# Fitting a minibinder to D,D-heptose 1,7-bisphosphate phosphatase

The surface that this binder covers on D,D-heptose 1,7-bisphosphate phosphatase is made mostly of loops. An isoleucine, a tyrosine and a phenylalanine offer places for nonpolar packing, among acidic and basic side chains. The binder, an 85-residue miniprotein, lays its third and fourth helices across them.

Target sequence: MNKRPAVFFDRDGVLNHDIGYLYRKEDFQWIDGAIQAIKYFNDHGYWVFVITNQSGVARDFYCEADVRTLHSWMNQELGRHNAHIDDFYYCPHHTEGKIEQYRADCTCRKPKPGMILKAIAEWPINLNKSFIVGDRKSDLEAAQAAGLSGFLFKGGNLYDFIKERLEHAAI

Starting binder sequence: MSDEEFKKLFEEALKEAGGDSLKALIALLLIDVEEAQSIKEHRDVIYFYADKADELVKEGRLSRKEQDEFDKVIFKTIEDYIKSQ

Predicted starting complex, target first:
Amino acid sequence: MNKRPAVFFDRDGVLNHDIGYLYRKEDFQWIDGAIQAIKYFNDHGYWVFVITNQSGVARDFYCEADVRTLHSWMNQELGRHNAHIDDFYYCPHHTEGKIEQYRADCTCRKPKPGMILKAIAEWPINLNKSFIVGDRKSDLEAAQAAGLSGFLFKGGNLYDFIKERLEHAAI
Amino acid sequence: MSDEEFKKLFEEALKEAGGDSLKALIALLLIDVEEAQSIKEHRDVIYFYADKADELVKEGRLSRKEQDEFDKVIFKTIEDYIKSQ
Repeated sequence: MNKRPAVFFDRDGVLNHDIGYLYRKEDFQWIDGAIQAIKYFNDHGYWVFVITNQSGVARDFYCEADVRTLHSWMNQELGRHNAHIDDFYYCPHHTEGKIEQYRADCTCRKPKPGMILKAIAEWPINLNKSFIVGDRKSDLEAAQAAGLSGFLFKGGNLYDFIKERLEHAAI
Repeated sequence: MSDEEFKKLFEEALKEAGGDSLKALIALLLIDVEEAQSIKEHRDVIYFYADKADELVKEGRLSRKEQDEFDKVIFKTIEDYIKSQ
């Protein structure tokens, strides 16, 4: 299997507007340019992953099935645009969680790199040109811990943001 | 809001609430939600107060049952924000 570069997207605040503990498709809104960005990477030989902290599971706001259902729905929507996410990685844990099963100081919750490292173990990834796009410091810290570059998205059109950064990085 | 600033405001709200931690926490949440001027500020307030409820439970200053009631208020504020957009 030939190795391909990967882009790792945070979900909330990068691909979708972050309303707090989002789990229902009815409340989901794509950030402008998110679908275009995903399709761009699909068309340019990148693996596309989501890495997302979902402490709402540990807090009993929603369950893992809700998270997987939303992610499945996201790929259905992307499919209408001939785009897709190759895999979704989420962390359901929190040290202060209500649900004992998820009350843990785990290795996957960002800023720890566990979700990124799992993707690296499961997919033939060329790390040299791989990177993370997040909207929080913890995303960049997870990237650094995994030996990857990261870009901090602050809002606006995600596709425009990424294209600008790729042009500067090529120089 | 810093952790130090929260502690000061919480103690003041607690006095006004007659020692009722749940009532004090709800009052502070609703004030900060009303002052939020963007989706990012609103979500940051939501996450901040969820974390503070966790801390108060760990400290024995809020019960798990009271936290469940607070969580209903959190979701109500999210729903109200969505409807206002």

All structures here are computed, and each outcome comes from comparing predicted interfaces, with nothing measured. Every candidate is made from the best design so far, called the current lead.

## The two ends of helix 3

With Asp54Asn, does the binder become less sticky toward the target? Yes, it is predicted to be far less sticky. Binder Asp54 forms a salt bridge with target Arg59 and rests against target Glu96. Asparagine stays against Glu96 and hydrogen-bonds to its backbone, but has no charge to offer Arg59. Binder Gln67 also loses contact with target Lys98. Since the two side chains are similar in shape, the missing charge is the likely cause, and Asp54 stays.

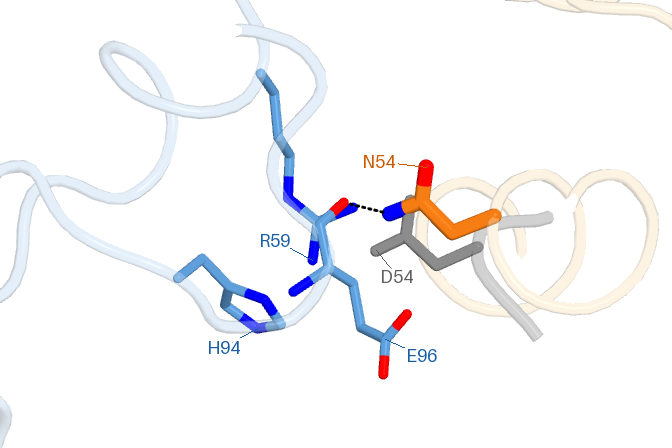
Asp54Asn beside target Arg59, His94 and Glu96, with the old side chain in gray, the new one in orange and target residues in blue. Throughout, dashed lines are the polar contacts of just the one model drawn; the description keeps to bonds found in a majority of the models.

If Ile39Asn+Asp68Gln were built, would it beat the current lead at binding? Probably not; it is expected to fall far short. Binder Ile39 lies against target His17 and Asp18, which asparagine only grazes. On helix 4, Gln68 gives up the aspartate's salt bridge to target Lys98 and finds no lasting partner. Either loss could matter, and neither edit is kept.

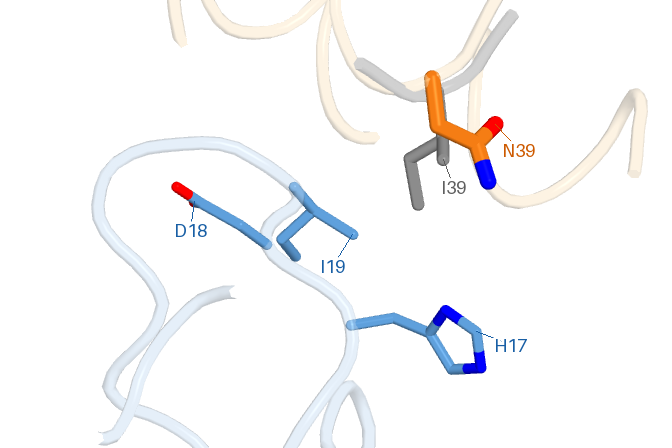
Ile39Asn with target His17, Asp18 and Ile19.

Does Ile39Val weaken binding? Yes, in the prediction it does. Valine, one carbon smaller, loses target His17 and only brushes target Asp18, while binder Gln67 comes away from target Lys98. These losses may contribute, though they do not establish a general rule about side-chain size here. Isoleucine stays.

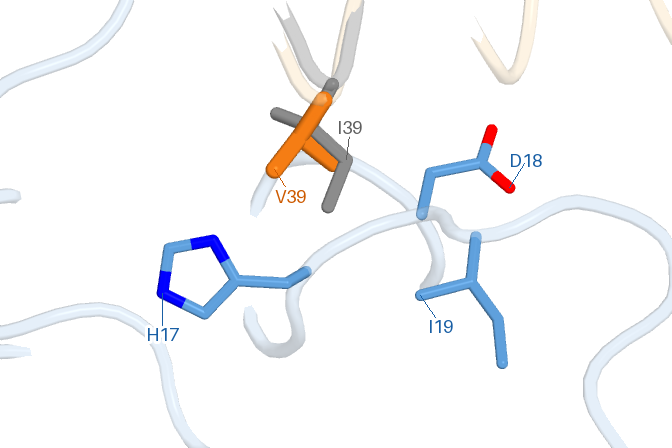
Ile39Val with target His17, Asp18 and Ile19.

## The nonpolar face of helix 4

Does Phe75Met make the binder less sticky? No, it is predicted to become stickier. Binder Phe75 touches target Tyr21 and Phe61, whereas methionine keeps only Phe61. A flexible chain may settle against that ring more comfortably than a rigid one, although the contacts alone do not explain the gain. This candidate becomes the current lead.

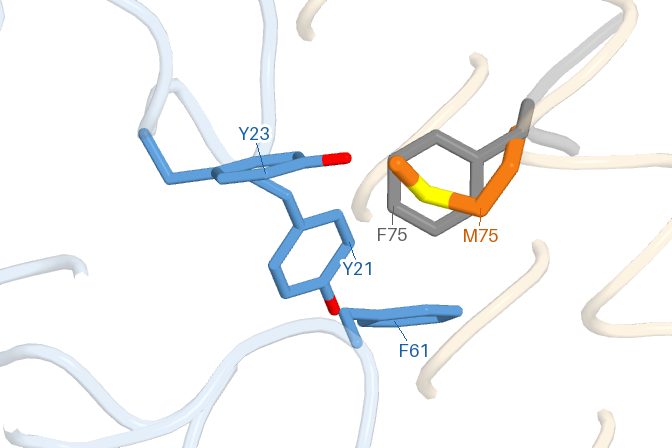
Phe75Met among target Tyr21, Tyr23 and Phe61.

Would a binder carrying Lys40Gln+Ile82Val outdo the current lead? Most likely, yes, going by the computed interface. Binder position 40 has no stable partner on the target before or after. Val82 keeps the isoleucine's contact with target Ile19 but drops the one with target Asp27, and binder Ile78 now reaches target Tyr21. The smaller residue may let the helix sit more snugly, but the two edits cannot be credited separately. Both are carried forward.

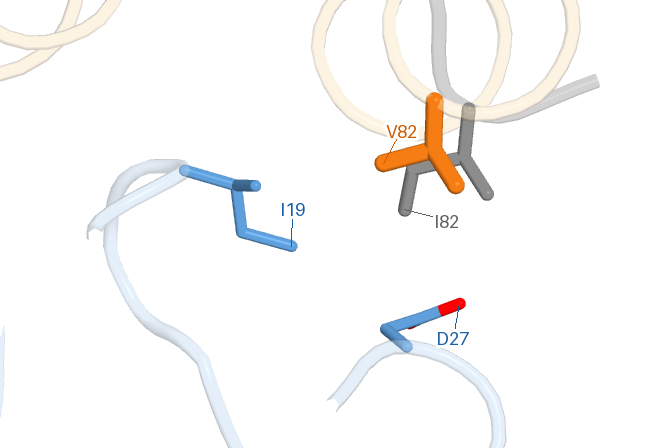
Ile82Val next to target Ile19 and Asp27.

## Helix 3 along the target's Asp18 loop

Does Ile39Thr weaken binding? No, predicted binding looks unaffected. In the current lead, binder Ile39 touches target His17, Asp18 and Ile19, and threonine retains only Ile19. The contacts do not explain why threonine is tolerated when the similarly sized valine is not, though the two are tried in different leads. With nothing gained, Ile39 remains.

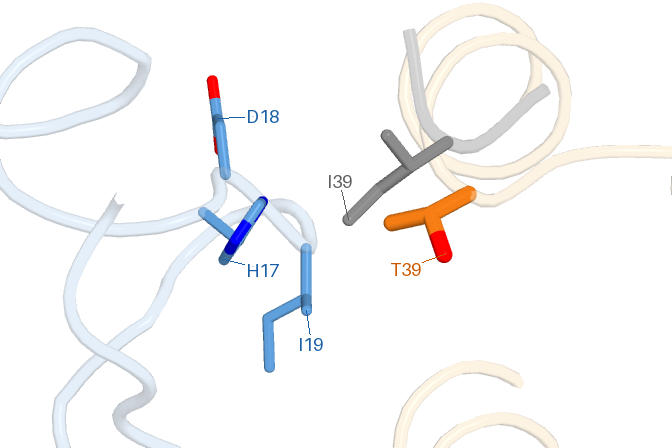
Ile39Thr with target His17, Asp18 and Ile19.

With Tyr47Glu, does the binder lose some of its stickiness? Yes, it is modelled as less sticky. Binder Tyr47 hydrogen-bonds to target Asp18 and lies across that residue, Gly20 and Tyr21. Glutamate trades all this for a salt bridge to target Arg136, and brings its negative charge close to that of Asp18. The new pairing apparently cannot cover those costs, so the tyrosine is kept.

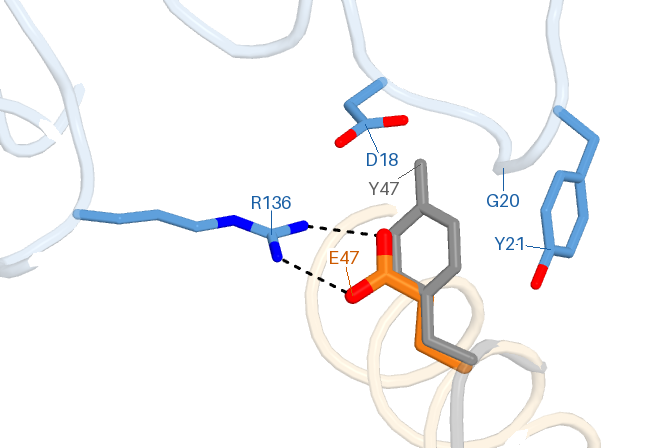
Tyr47Glu among target Asp18, Gly20, Tyr21 and Arg136.

## The polar positions and far end of helix 4

Supposing Glu66Asp were made, would it bind better than the current lead? Probably not; the two are predicted to be even. Neither side chain holds a steady contact with the target, and the charge is the same, so the interface presumably has little to respond to. The edit is set aside.

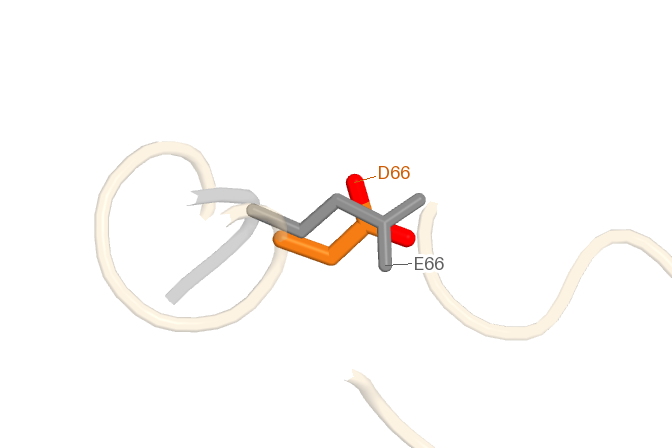
Glu66Asp, with no target residue near enough to draw.

Does Glu79Gln loosen the binder's hold? No, computed binding is about the same. This edit does remove a charge, but again at a position that engages no target residue consistently in either form. The current lead is unchanged.

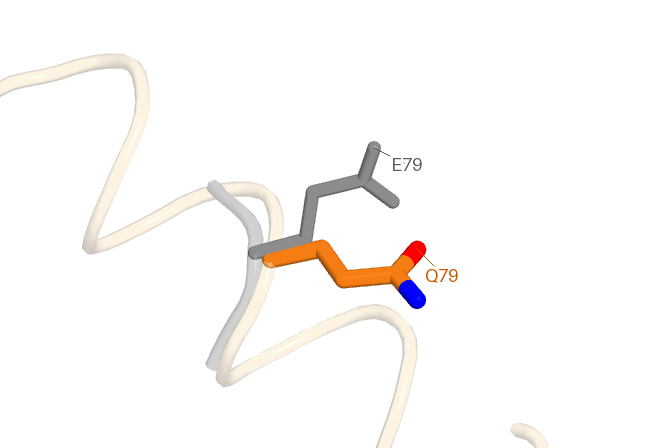
Glu79Gln, with no target residue close enough to appear.

Is the binder less sticky with Gln67Met+Asp71Ser? Yes, far less, according to the prediction. In the current lead, binder Gln67 leans on target Lys98, while binder Asp71 forms a salt bridge with that lysine and touches target Phe61. The edited binder cannot be placed on the target with any confidence, so its new contacts are unknown. Losing the grip on Lys98 is a plausible cause, but neither edit can be singled out, and both are dropped.

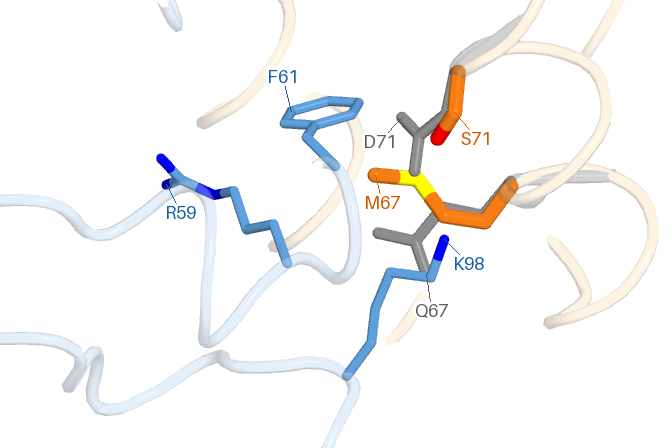
Gln67Met+Asp71Ser laid onto the earlier design's pose, with target Arg59, Phe61 and Lys98.

If Val82His were built, would it beat the current lead? Probably not; its predicted binding falls far short. Histidine meets target Asp27 and hydrogen-bonds to it, but gives up the valine's packing against target Ile19. Binder Ile78 also loses target Tyr21, and binder Ile39 loses target Asp18. A bulky polar ring here seems to unsettle packing well beyond its own position, and Val82 stays.

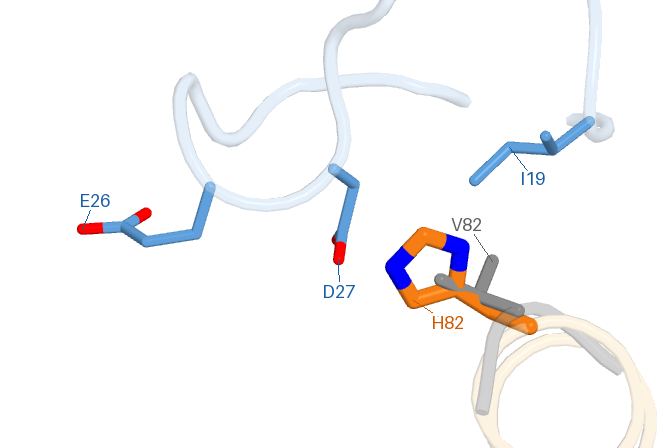
Val82His near target Ile19, Glu26 and Asp27.

## Around the target's charged side chains

Does Arg43Ala weaken binding? No, it is predicted to strengthen it. Binder Arg43 forms salt bridges with target Asp18 and Asp135, but also sits near the positive charge of target Arg136. Alanine removes both the bridges and that repulsion while still packing against target Asp18 and Ile19, although binder Ile39 loses its contact with Asp18. Relief from the like charge, or from fitting in a long side chain, may outweigh the lost bridges. This candidate becomes the current lead.

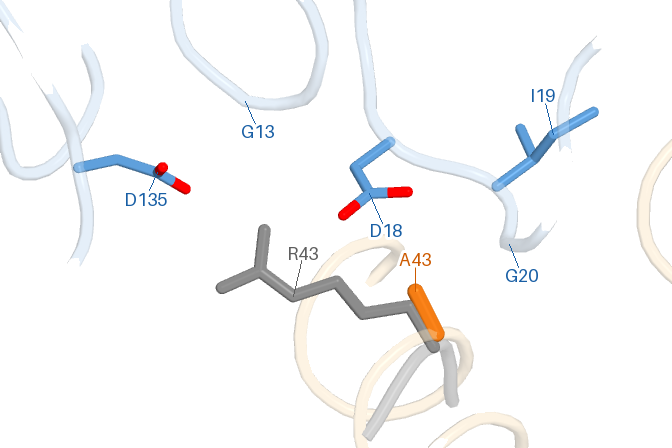
Arg43Ala with target Gly13, Asp18, Ile19, Gly20 and Asp135.

Does Ile74Leu leave the binder less sticky? No, it is expected to be about equally sticky. Binder Ile74 just skims target Phe61, and leucine skims both Phe61 and target Arg59. Such glancing contacts probably contribute little with either shape, and the edit is not adopted.

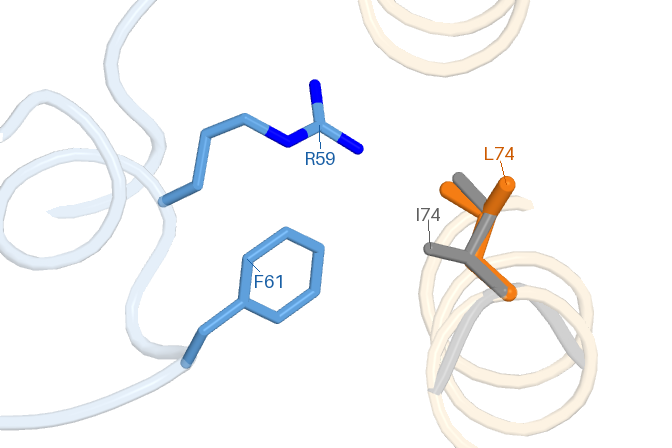
Ile74Leu near target Arg59 and Phe61.

Would Asp54Glu, once built, bind better than the current lead? Probably not; it is predicted to fall short. Glutamate keeps the negative charge and the contact with target Glu96, yet loses the salt bridge to target Arg59. Taken with the asparagine result, this suggests that the bridge depends on both the charge and the short reach of aspartate, which is retained.

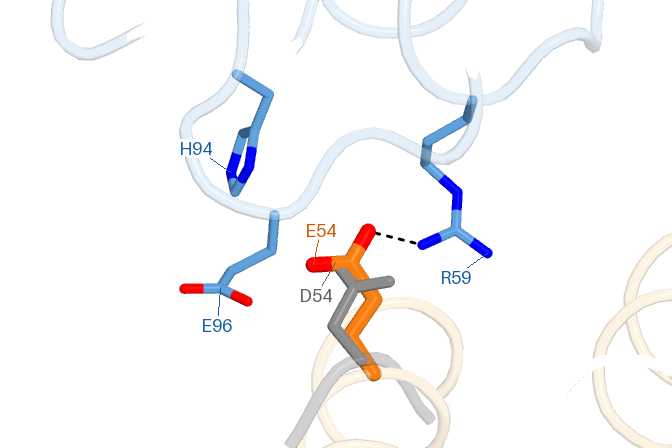
Asp54Glu beside target Arg59, His94 and Glu96.

Does Lys58Ile+Asp68Ala weaken binding? Yes, modelled binding is weaker. Binder Lys58 pairs with target Glu96, and binder Asp68 with target Lys98. Both salt bridges vanish, leaving Ile58 without a regular partner and Ala68 scarcely reaching Lys98. Binder Gln40 gains a hydrogen bond to target Asp18, but binder Asp54 now has the like charge of Glu96 close by. Poorer charge matching probably explains the decline, though each edit's share is unknown. Neither is kept.

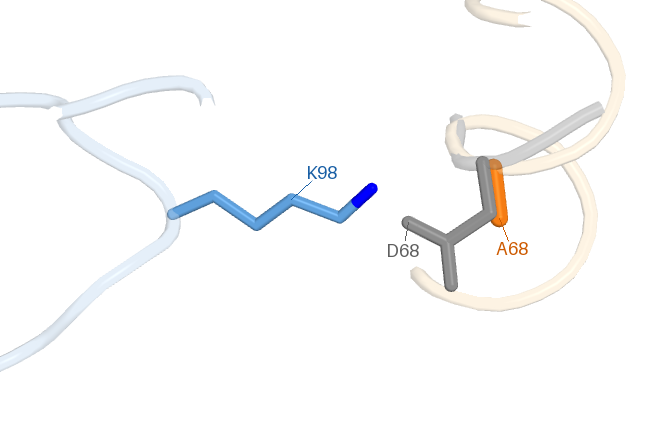
Asp68Ala next to target Lys98.

With Tyr47Phe, does the binder become less sticky? Yes, the predicted loss is large. Phenylalanine preserves the ring's packing against target Asp18, Gly20 and Tyr21, but lacks the hydroxyl that hydrogen-bonds to Asp18. Glutamate at this position also loses that bond and also does worse, which points to the hydroxyl as an important anchor. Tyr47 stays.

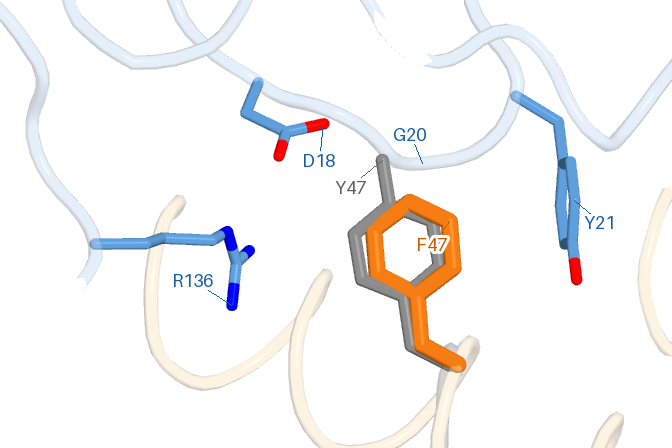
Tyr47Phe among target Asp18, Gly20, Tyr21 and Arg136.

## The whole interface

The best design overall is the lead established by Arg43Ala, which differs from the start by Lys40Gln+Arg43Ala+Phe75Met+Ile82Val. It is predicted to bind far better than the starting design, and its interface is modelled with confidence.

Final binder sequence: MSDEEFKKLFEEALKEAGGDSLKALIALLLIDVEEAQSIQEHADVIYFYADKADELVKEGRLSRKEQDEFDKVIMKTIEDYVKSQ

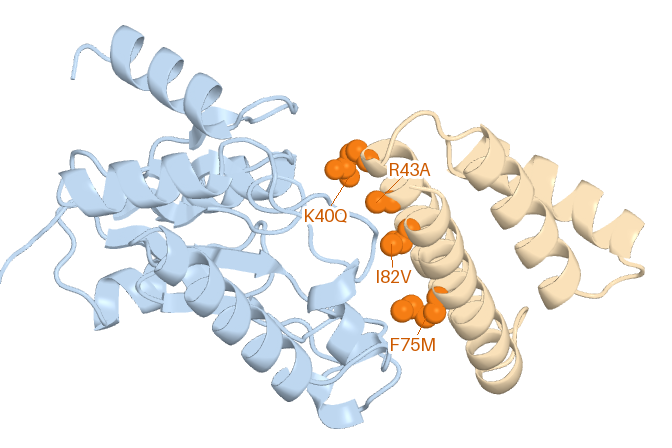
The final complex, with the target in pale blue, the binder in pale orange and the side chains that differ from the start as orange spheres.

On binder helix 3, the predictions favor two precise polar anchors: a tyrosine at 47 that hydrogen-bonds to target Asp18, and an aspartate at 54 that pairs with target Arg59. Even close chemical relatives do worse at both. They also favor keeping binder Lys58 opposite target Glu96, and binder Gln67, Asp68 and Asp71 around target Lys98, although that evidence comes only from paired edits.

For packing, the predictions favor modest nonpolar side chains on the binder: methionine at 75 against target Phe61, alanine at 43 and valine at 82 against target Ile19, and isoleucine at 78 reaching target Tyr21. The valine's benefit is seen only together with Gln40, and position 78 is never edited. Isoleucine suits position 39, where threonine is also tolerated, while the conservative edits at 66, 74 and 79 change little.

The predictions argue against a bulky polar residue at binder position 82 and against placing like charges near target Asp18 or Arg136. They also show that a new hydrogen bond or salt bridge has to be weighed against the packing and anchors it displaces.